# Designing a minibinder against a Nocardioides dimerization domain

A phenylalanine projects from a helix of the target, a three-helix bundle dimerization domain-containing protein from Nocardioides sp. Around its ring lie aliphatic side chains, bordered by a serine and an arginine. A helical minibinder of 79 residues is modelled against this site. All structures and outcomes described here are computed predictions, untested by experiment.

Target sequence: MATMTEPEMVALVTTRLHDRLPDFSPRQIEEEVVAVLSTFAASKVRSFLPILVERQALMRLHGLSGRDGAEPPQDAQSI

Starting binder: SIRRLRRRLRRRFKRILRRIVRALRKGDLELAERLANRIIRSSRFKKRVAMEAAEELMKVANDFERAVYEQIYNTLKNQ

Here is the predicted structure of the unmutated complex.
Amino acid sequence: MATMTEPEMVALVTTRLHDRLPDFSPRQIEEEVVAVLSTFAASKVRSFLPILVERQALMRLHGLSGRDGAEPPQDAQSI
Amino acid sequence: SIRRLRRRLRRRFKRILRRIVRALRKGDLELAERLANRIIRSSRFKKRVAMEAAEELMKVANDFERAVYEQIYNTLKNQ
């Protein structure tokens, strides 16, 4: 299976997050995506990285919006 | 009957797919990859049933769950 390079993954995830978070600049989003990706640097398992990176970056950016009652919820969180 | 066997197998694949999501939420990437490989390395018939299971789960999944099921579905489709 052809794998996505890290720059390709960062670009894809940044674009997807910007579509959901238009109030953040692509640069702000990219910086967060890169930071989250770096937390997986030691992982040998790469299969689900774009999904995990997007989820974590979204959560971090949502917290950066400076709100305590972060809205809108992404969630009807199902467990 | 063949219909009953297929339905039972589809339920089993749904359970495995849900376990993959739970493993990913907990950060157990190795477990998630092992479970995904059980599906991906299945026979051609079982792969088709797993694709059906993934499609059914996508109908009721949140965004994170759907992304996981869709990735597995696309991996199976491309084999």

At the start, the target's Phe48 meets binder residues Leu24, Ala32, Ala36, Gln71 and Ile72. The binder's second helix also covers target Val45, while its fourth lies across target Ile51, Leu52 and Arg55. Every replacement is made in the binder, and each variant is built from and compared with the baseline, the best design so far.

1. Adding Ala23Leu, Leu29Glu, Asn62Asp and Gln71Tyr to the binder should make binding much weaker. No reliable bound arrangement emerges. Leu29 normally rests against target Phe40, Val45 and Leu52, where a carboxylate would probably be costly to bury. Tyrosine also removes the Gln71 amide that hydrogen-bonds to the backbone of target Ser47.

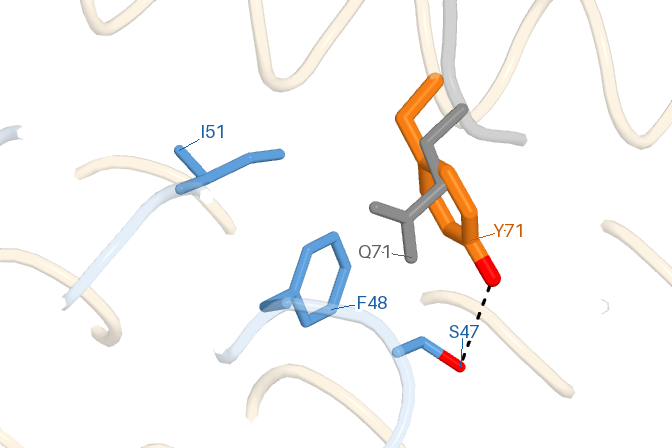
Gln71Tyr beside target Ser47, Phe48 and Ile51, with the old side chain gray, the new one orange and target residues blue. Throughout, dashed lines are the polar contacts of just the one model drawn; a bond that most other predictions lack is treated as absent in the text.

2. With Leu24Lys, Leu29Ile and Glu33Gly, the predicted association with the target deteriorates sharply. The binder's placement becomes uncertain, so only the old contacts offer clues. Lysine brings charge to a position facing target Phe48 and Leu52, and glycine deletes the side chain that hydrogen-bonds to target Ser47.

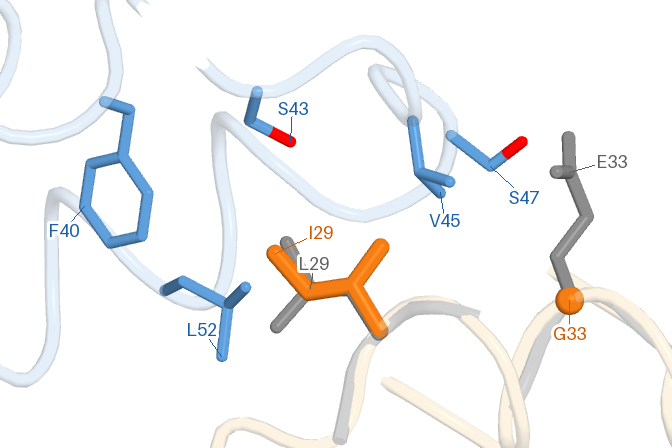
Leu29Ile and Glu33Gly, overlaid on the baseline pose near target Phe40, Val45, Ser47 and Leu52.

3. The form carrying Leu29Met, Ala32Glu, Ala36Leu and Asp63Glu is predicted to grip the target far less tightly. It has no well-defined docking position. Both alanines lie against target Phe48 in the baseline, and glutamate at binder position 32 plausibly adds bulk and charge where a methyl group fits.

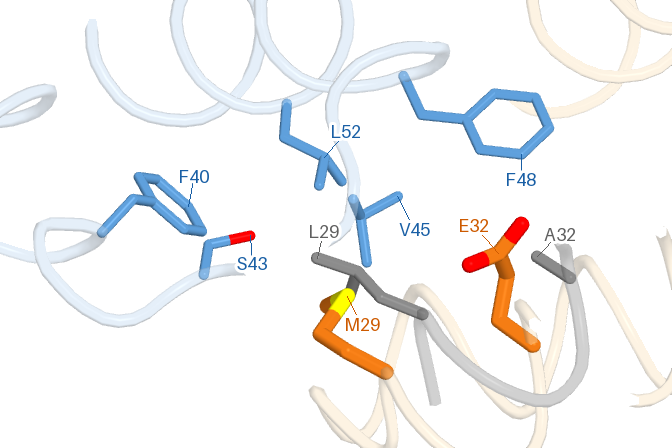
Leu29Met and Ala32Glu with target Phe40, Val45, Phe48 and Leu52.

4. With Leu24Phe, Glu30Asp, Phe64Tyr and Glu65Arg, the modelled complex seems much more loosely bound. Its geometry is unresolved. A rigid ring may fit poorly where Leu24 meets target Phe48 and Leu52, and aspartate shortens the side chain that reaches target Val45, but the individual effects cannot be separated.

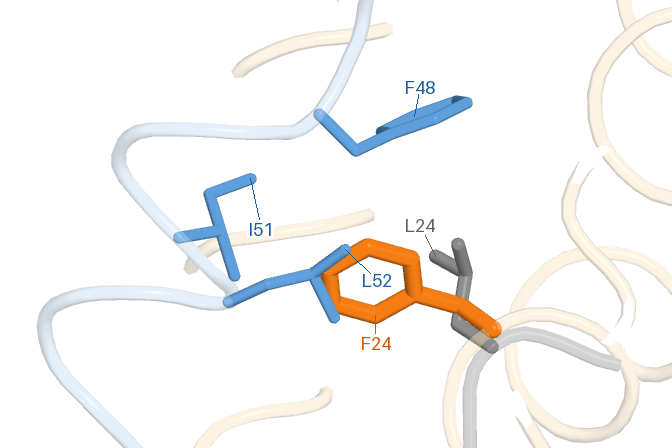
Leu24Phe, superimposed on the baseline pose beside target Phe48, Ile51 and Leu52.

5. Ile20Leu, Glu30Lys, Phe64Leu and Ala67Pro leave the design a far weaker binder in prediction. No dependable complex is found. Ala67 sits within the fourth helix against target Ile51, and proline, lacking a backbone amide hydrogen, may distort that helix. Leucine also gives up the ring spanning target Ile51, Leu52 and Arg55.

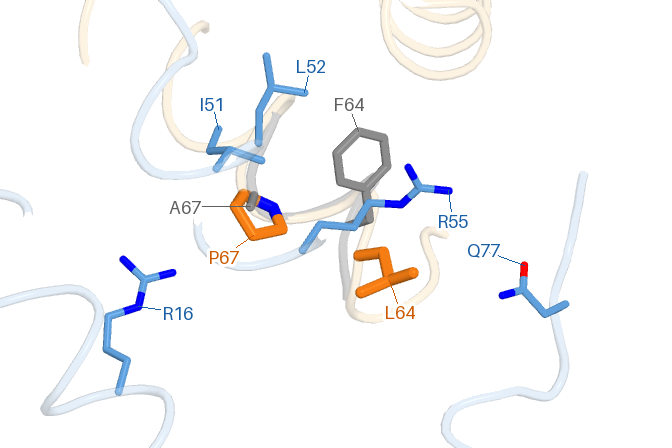
Phe64Leu and Ala67Pro, overlaid on the baseline pose near target Ile51, Leu52 and Arg55.

6. Adding Glu30Met, Ala32Thr, Glu33Asp and Ala67Met should weaken binding greatly. The new contacts cannot be assigned with confidence. Enlarging the alanines may crowd target Phe48 and Ile51, while aspartate, one methylene shorter than Glu33, may fall short of target Ser47. Threonine and aspartate also tend to favor helices less than the residues they replace.

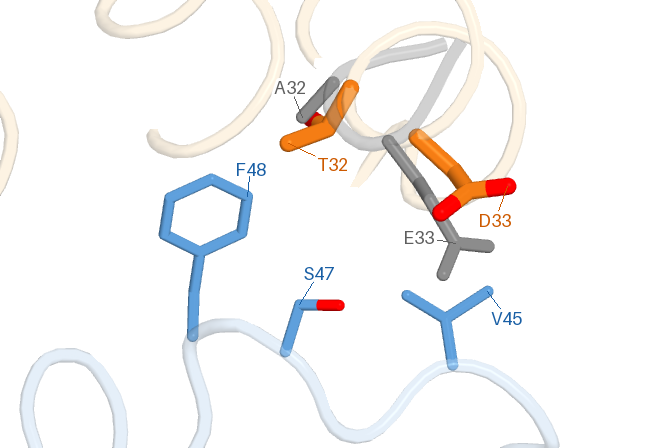
Glu33Asp and Ala32Thr, placed on the baseline pose with target Val45, Ser47 and Phe48.

7. With Leu29Asn, Asn62Thr, Phe64Leu and Gln71Ser, the computed association deteriorates severely. The binder finds no convincing seat. Asparagine is close to leucine in size, but its polar amide probably suits target Phe40, Val45 and Leu52 poorly. The smaller residues at binder positions 64 and 71 would also cover less of target Ile51.

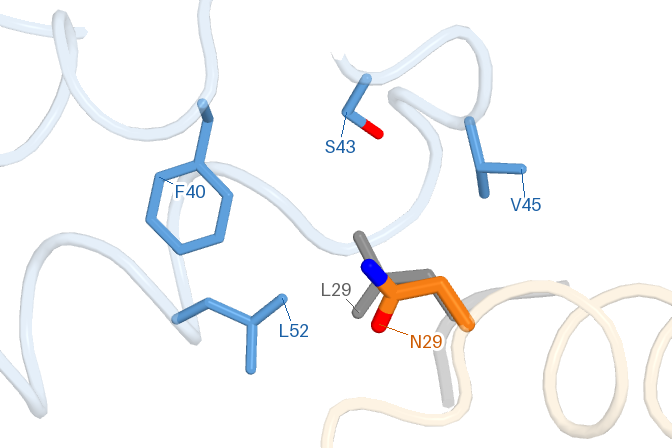
Leu29Asn, overlaid on the baseline pose among target Phe40, Ser43, Val45 and Leu52.

8. The Leu24Ile, Arg25Ile, Leu29Phe and Phe64Tyr form is expected to hold the target much less tightly. Its orientation is uncertain, even though the like-charge pairing of binder Arg25 with target Arg55 is gone. Both leucines that contact target Leu52 give way to other hydrophobic residues, which suggests that shape may matter here as well as oiliness.

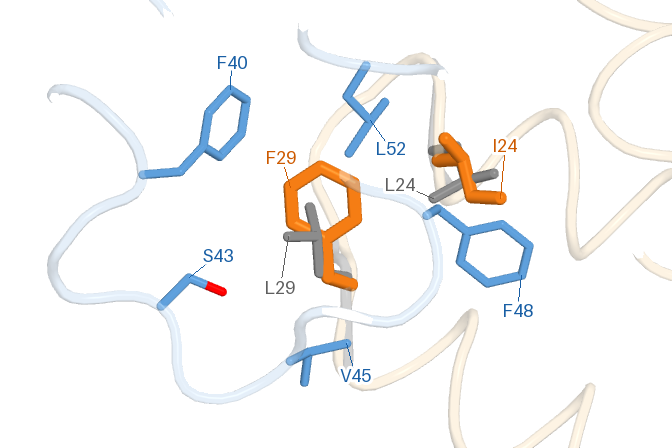
Leu29Phe and Leu24Ile, set on the baseline pose beside target Phe40, Val45, Phe48 and Leu52.

9. With Ala36Lys, Lys47Arg, Phe64Tyr and Gln71His, the modelled complex seems more tightly bound, and this variant becomes the baseline. Lys36 keeps the contact with target Phe48 and adds a hydrogen bond to target Ser47. Lysine plausibly suits this border because its methylenes can lie along a ring while its amine reaches a polar partner. Tyr64 retains the packing against target Ile51, Leu52 and Arg55, so tyrosine alone is unlikely to explain variants 4 and 8. His71 stays against target Phe48 and Ile51 but loses the backbone hydrogen bond, and binder Arg47 makes no persistent contact. The gain belongs to the set as a whole.

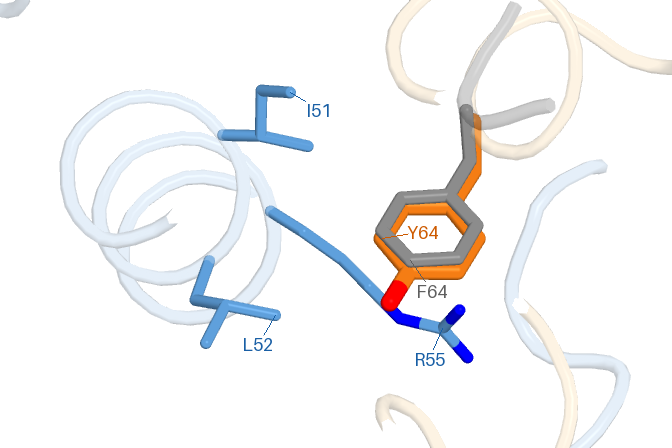
Phe64Tyr with target Ile51, Leu52 and Arg55.

10. Glu30Asp, Lys36Ser and Glu65Asp leave the design a much weaker predicted binder. No trustworthy pose remains. Serine can form hydrogen bonds, but is probably too short to reach target Ser47 while covering Phe48 as Lys36 does. The aspartates, both within helices, may add to the cost.

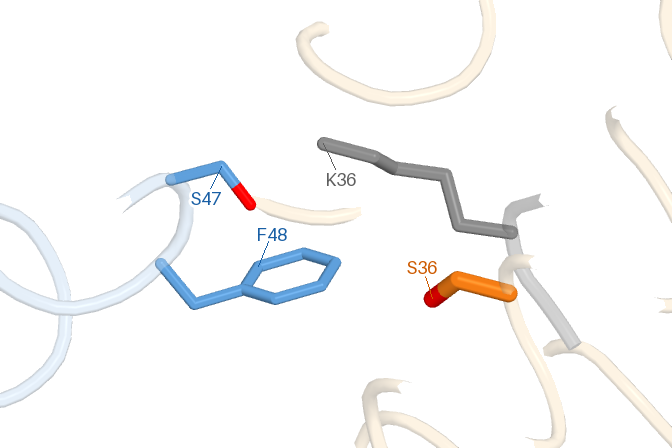
Lys36Ser beside target Ser47 and Phe48.

11. Adding Ile20Met, Glu33Lys, Asp63Glu and Tyr64Asn should make binding weaker. The binder adopts a different pose, although Met20 still meets target Phe48. Lys33 loses the glutamate's contacts with target Val45 and Ser47 and only grazes Ser78. Asn64 leaves the tyrosine's partners to touch target Pro50 and hydrogen-bond to Glu54, while binder Glu63 rests on target Leu12. These new contacts apparently do not repay those lost.

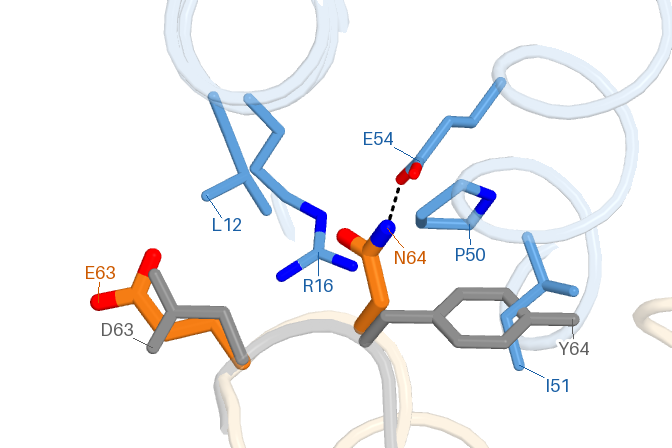
Tyr64Asn and Asp63Glu, with the binders superimposed near target Leu12, Pro50, Ile51 and Glu54.

12. With Arg25Trp, Glu33Tyr, Asp63Glu and Tyr64Ile, the predicted association deteriorates greatly. In a shifted pose, Trp25 lies against target Leu52 and Arg55, and Glu63 forms a salt bridge with target Arg20. However, Tyr33 touches target Val45 without bonding to Ser47, and Ile64 contacts target Arg55 and Leu58, leaving Ile51 and Leu52. Gains at the rim seem a poor exchange for central contacts.

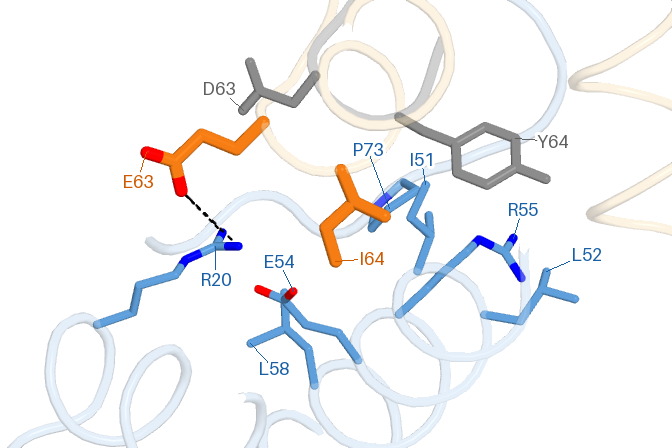
Tyr64Ile and Asp63Glu with target Arg20, Ile51, Leu52, Arg55 and Leu58.

13. The Arg25Leu, Leu29Ile and Glu33Lys form is computed to grip the target far less tightly. It cannot be placed reliably. Isoleucine branches closer to the backbone than leucine and may fit target Val45 and Leu52 less well. Lysine reverses the charge of Glu33, and its amine cannot accept a hydrogen bond from target Ser47.

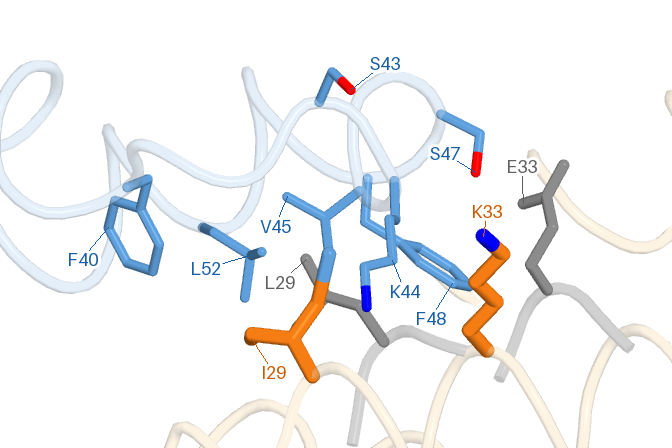
Leu29Ile and Glu33Lys near target Val45, Ser47, Phe48 and Leu52.

14. With Ile20Tyr, Tyr64Asp and Ala67Phe, the modelled complex seems far more loosely bound. No clear binding mode appears. Large rings replace Ile20, which adjoins target Phe48, and Ala67, which adjoins target Ile51, possibly overfilling both spaces. Aspartate meanwhile substitutes a small charged group for the broad packing surface of Tyr64.

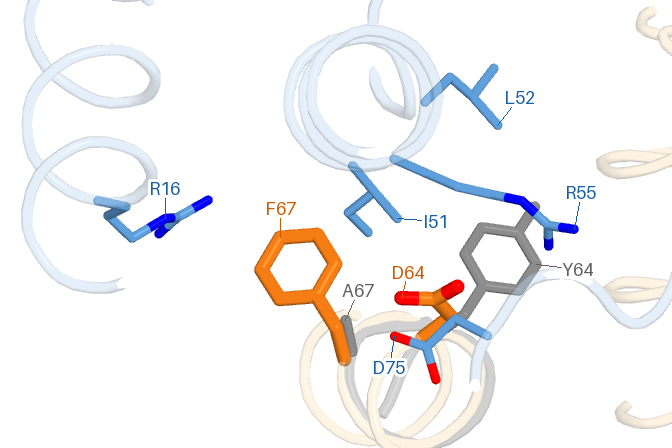
Tyr64Asp and Ala67Phe, overlaid on the baseline pose beside target Ile51, Leu52 and Arg55.

15. Ile40Val, Val68Leu, Glu70Lys and Ile72Val leave the design a stronger predicted binder, and all pass into the baseline. Leu68 touches target Ile51 as valine did, and its longer reach and greater helix preference may improve the fit. Val72 brushes target Phe48, whereas Ile72 has no lasting contact in the preceding baseline. Binder positions 40 and 70 have none before or after. No single replacement can be credited.

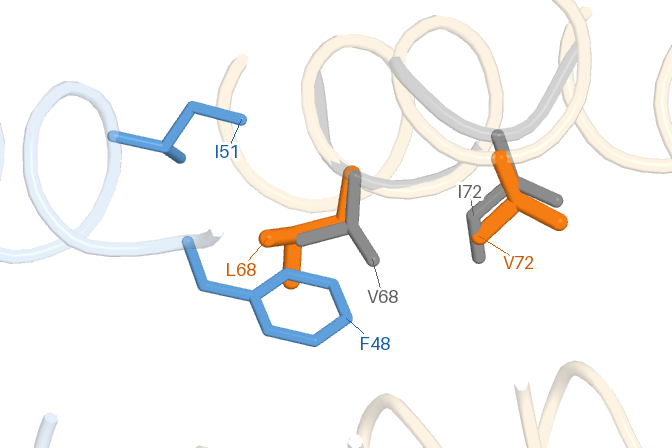
Val68Leu and Ile72Val with target Phe48 and Ile51.

16. Adding Asn37Gln, Glu55Lys and Glu56Asp should make binding tighter, and the variant becomes the baseline. None of these binder positions, in the second and third helices, steadily touches the target before or after replacement, so contacts do not explain the gain. A change in helix stability or overall charge is possible.

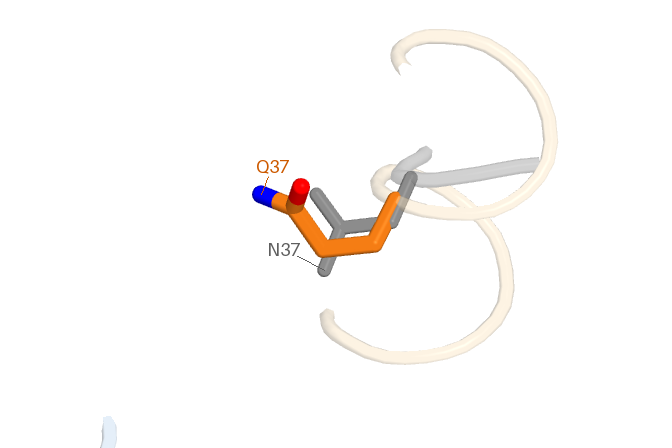
Asn37Gln, with no target residue near enough to be drawn.

17. With Lys36Ser, Tyr64Arg and Ala67Gly, the computed association deteriorates sharply. The bound arrangement is again uncertain. Serine probably forfeits the lysine's reach across target Ser47 and Phe48. Arginine puts positive charge near target Arg55, and glycine removes the methyl group facing target Ile51 while perhaps loosening the helix.

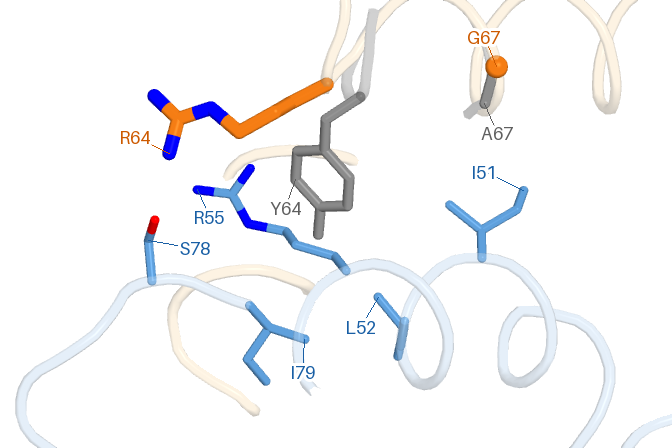
Tyr64Arg and Ala67Gly, placed on the baseline pose near target Ile51, Leu52 and Arg55.

The best design is variant 16, which also carries the replacements of variants 9 and 15. It is predicted to bind far better than the starting design, and its interface is modelled with confidence.

Final binder: SIRRLRRRLRRRFKRILRRIVRALRKGDLELAERLKQRIVRSSRFKRRVAMEAAKDLMKVANDYERALYKHVYNTLKNQ

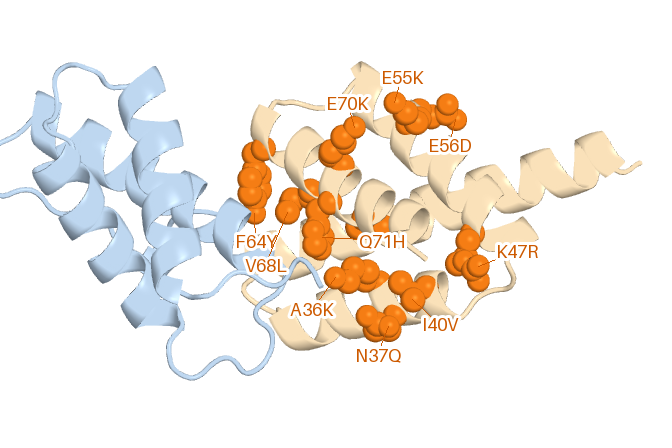
The final complex, with the target pale blue, the binder pale orange and side chains that differ from the start as orange spheres.

The predictions favor a binder that surrounds target Phe48 and its aliphatic neighbors with closely fitted nonpolar surfaces. Binder Ile20, Leu24 and Ala32 meet the ring, Leu29 covers target Val45 and Leu52, and Ala67 and Leu68 meet target Ile51. An aromatic residue is favored at binder position 64, where tyrosine spans target Ile51, Leu52 and Arg55, while His71 lies against target Ser47, Phe48 and Ile51. At the polar border, the preference is for long side chains that both pack and hydrogen-bond, as Glu33 and Lys36 do around target Ser47.

The disfavored variants put charge or a different shape at binder positions 24 and 29, enlarge Ala32, replace Ala67 or Glu33, shorten Lys36 to serine, or remove the ring at position 64. No variant replacing binder Arg25 improves, despite its proximity to target Arg55. Because the replacements come in groups, each of these preferences is an inference. Together they favor preserving the fit around target Phe48 and Ile51 and the hydrogen bonds to Ser47 over adding contacts at the rim.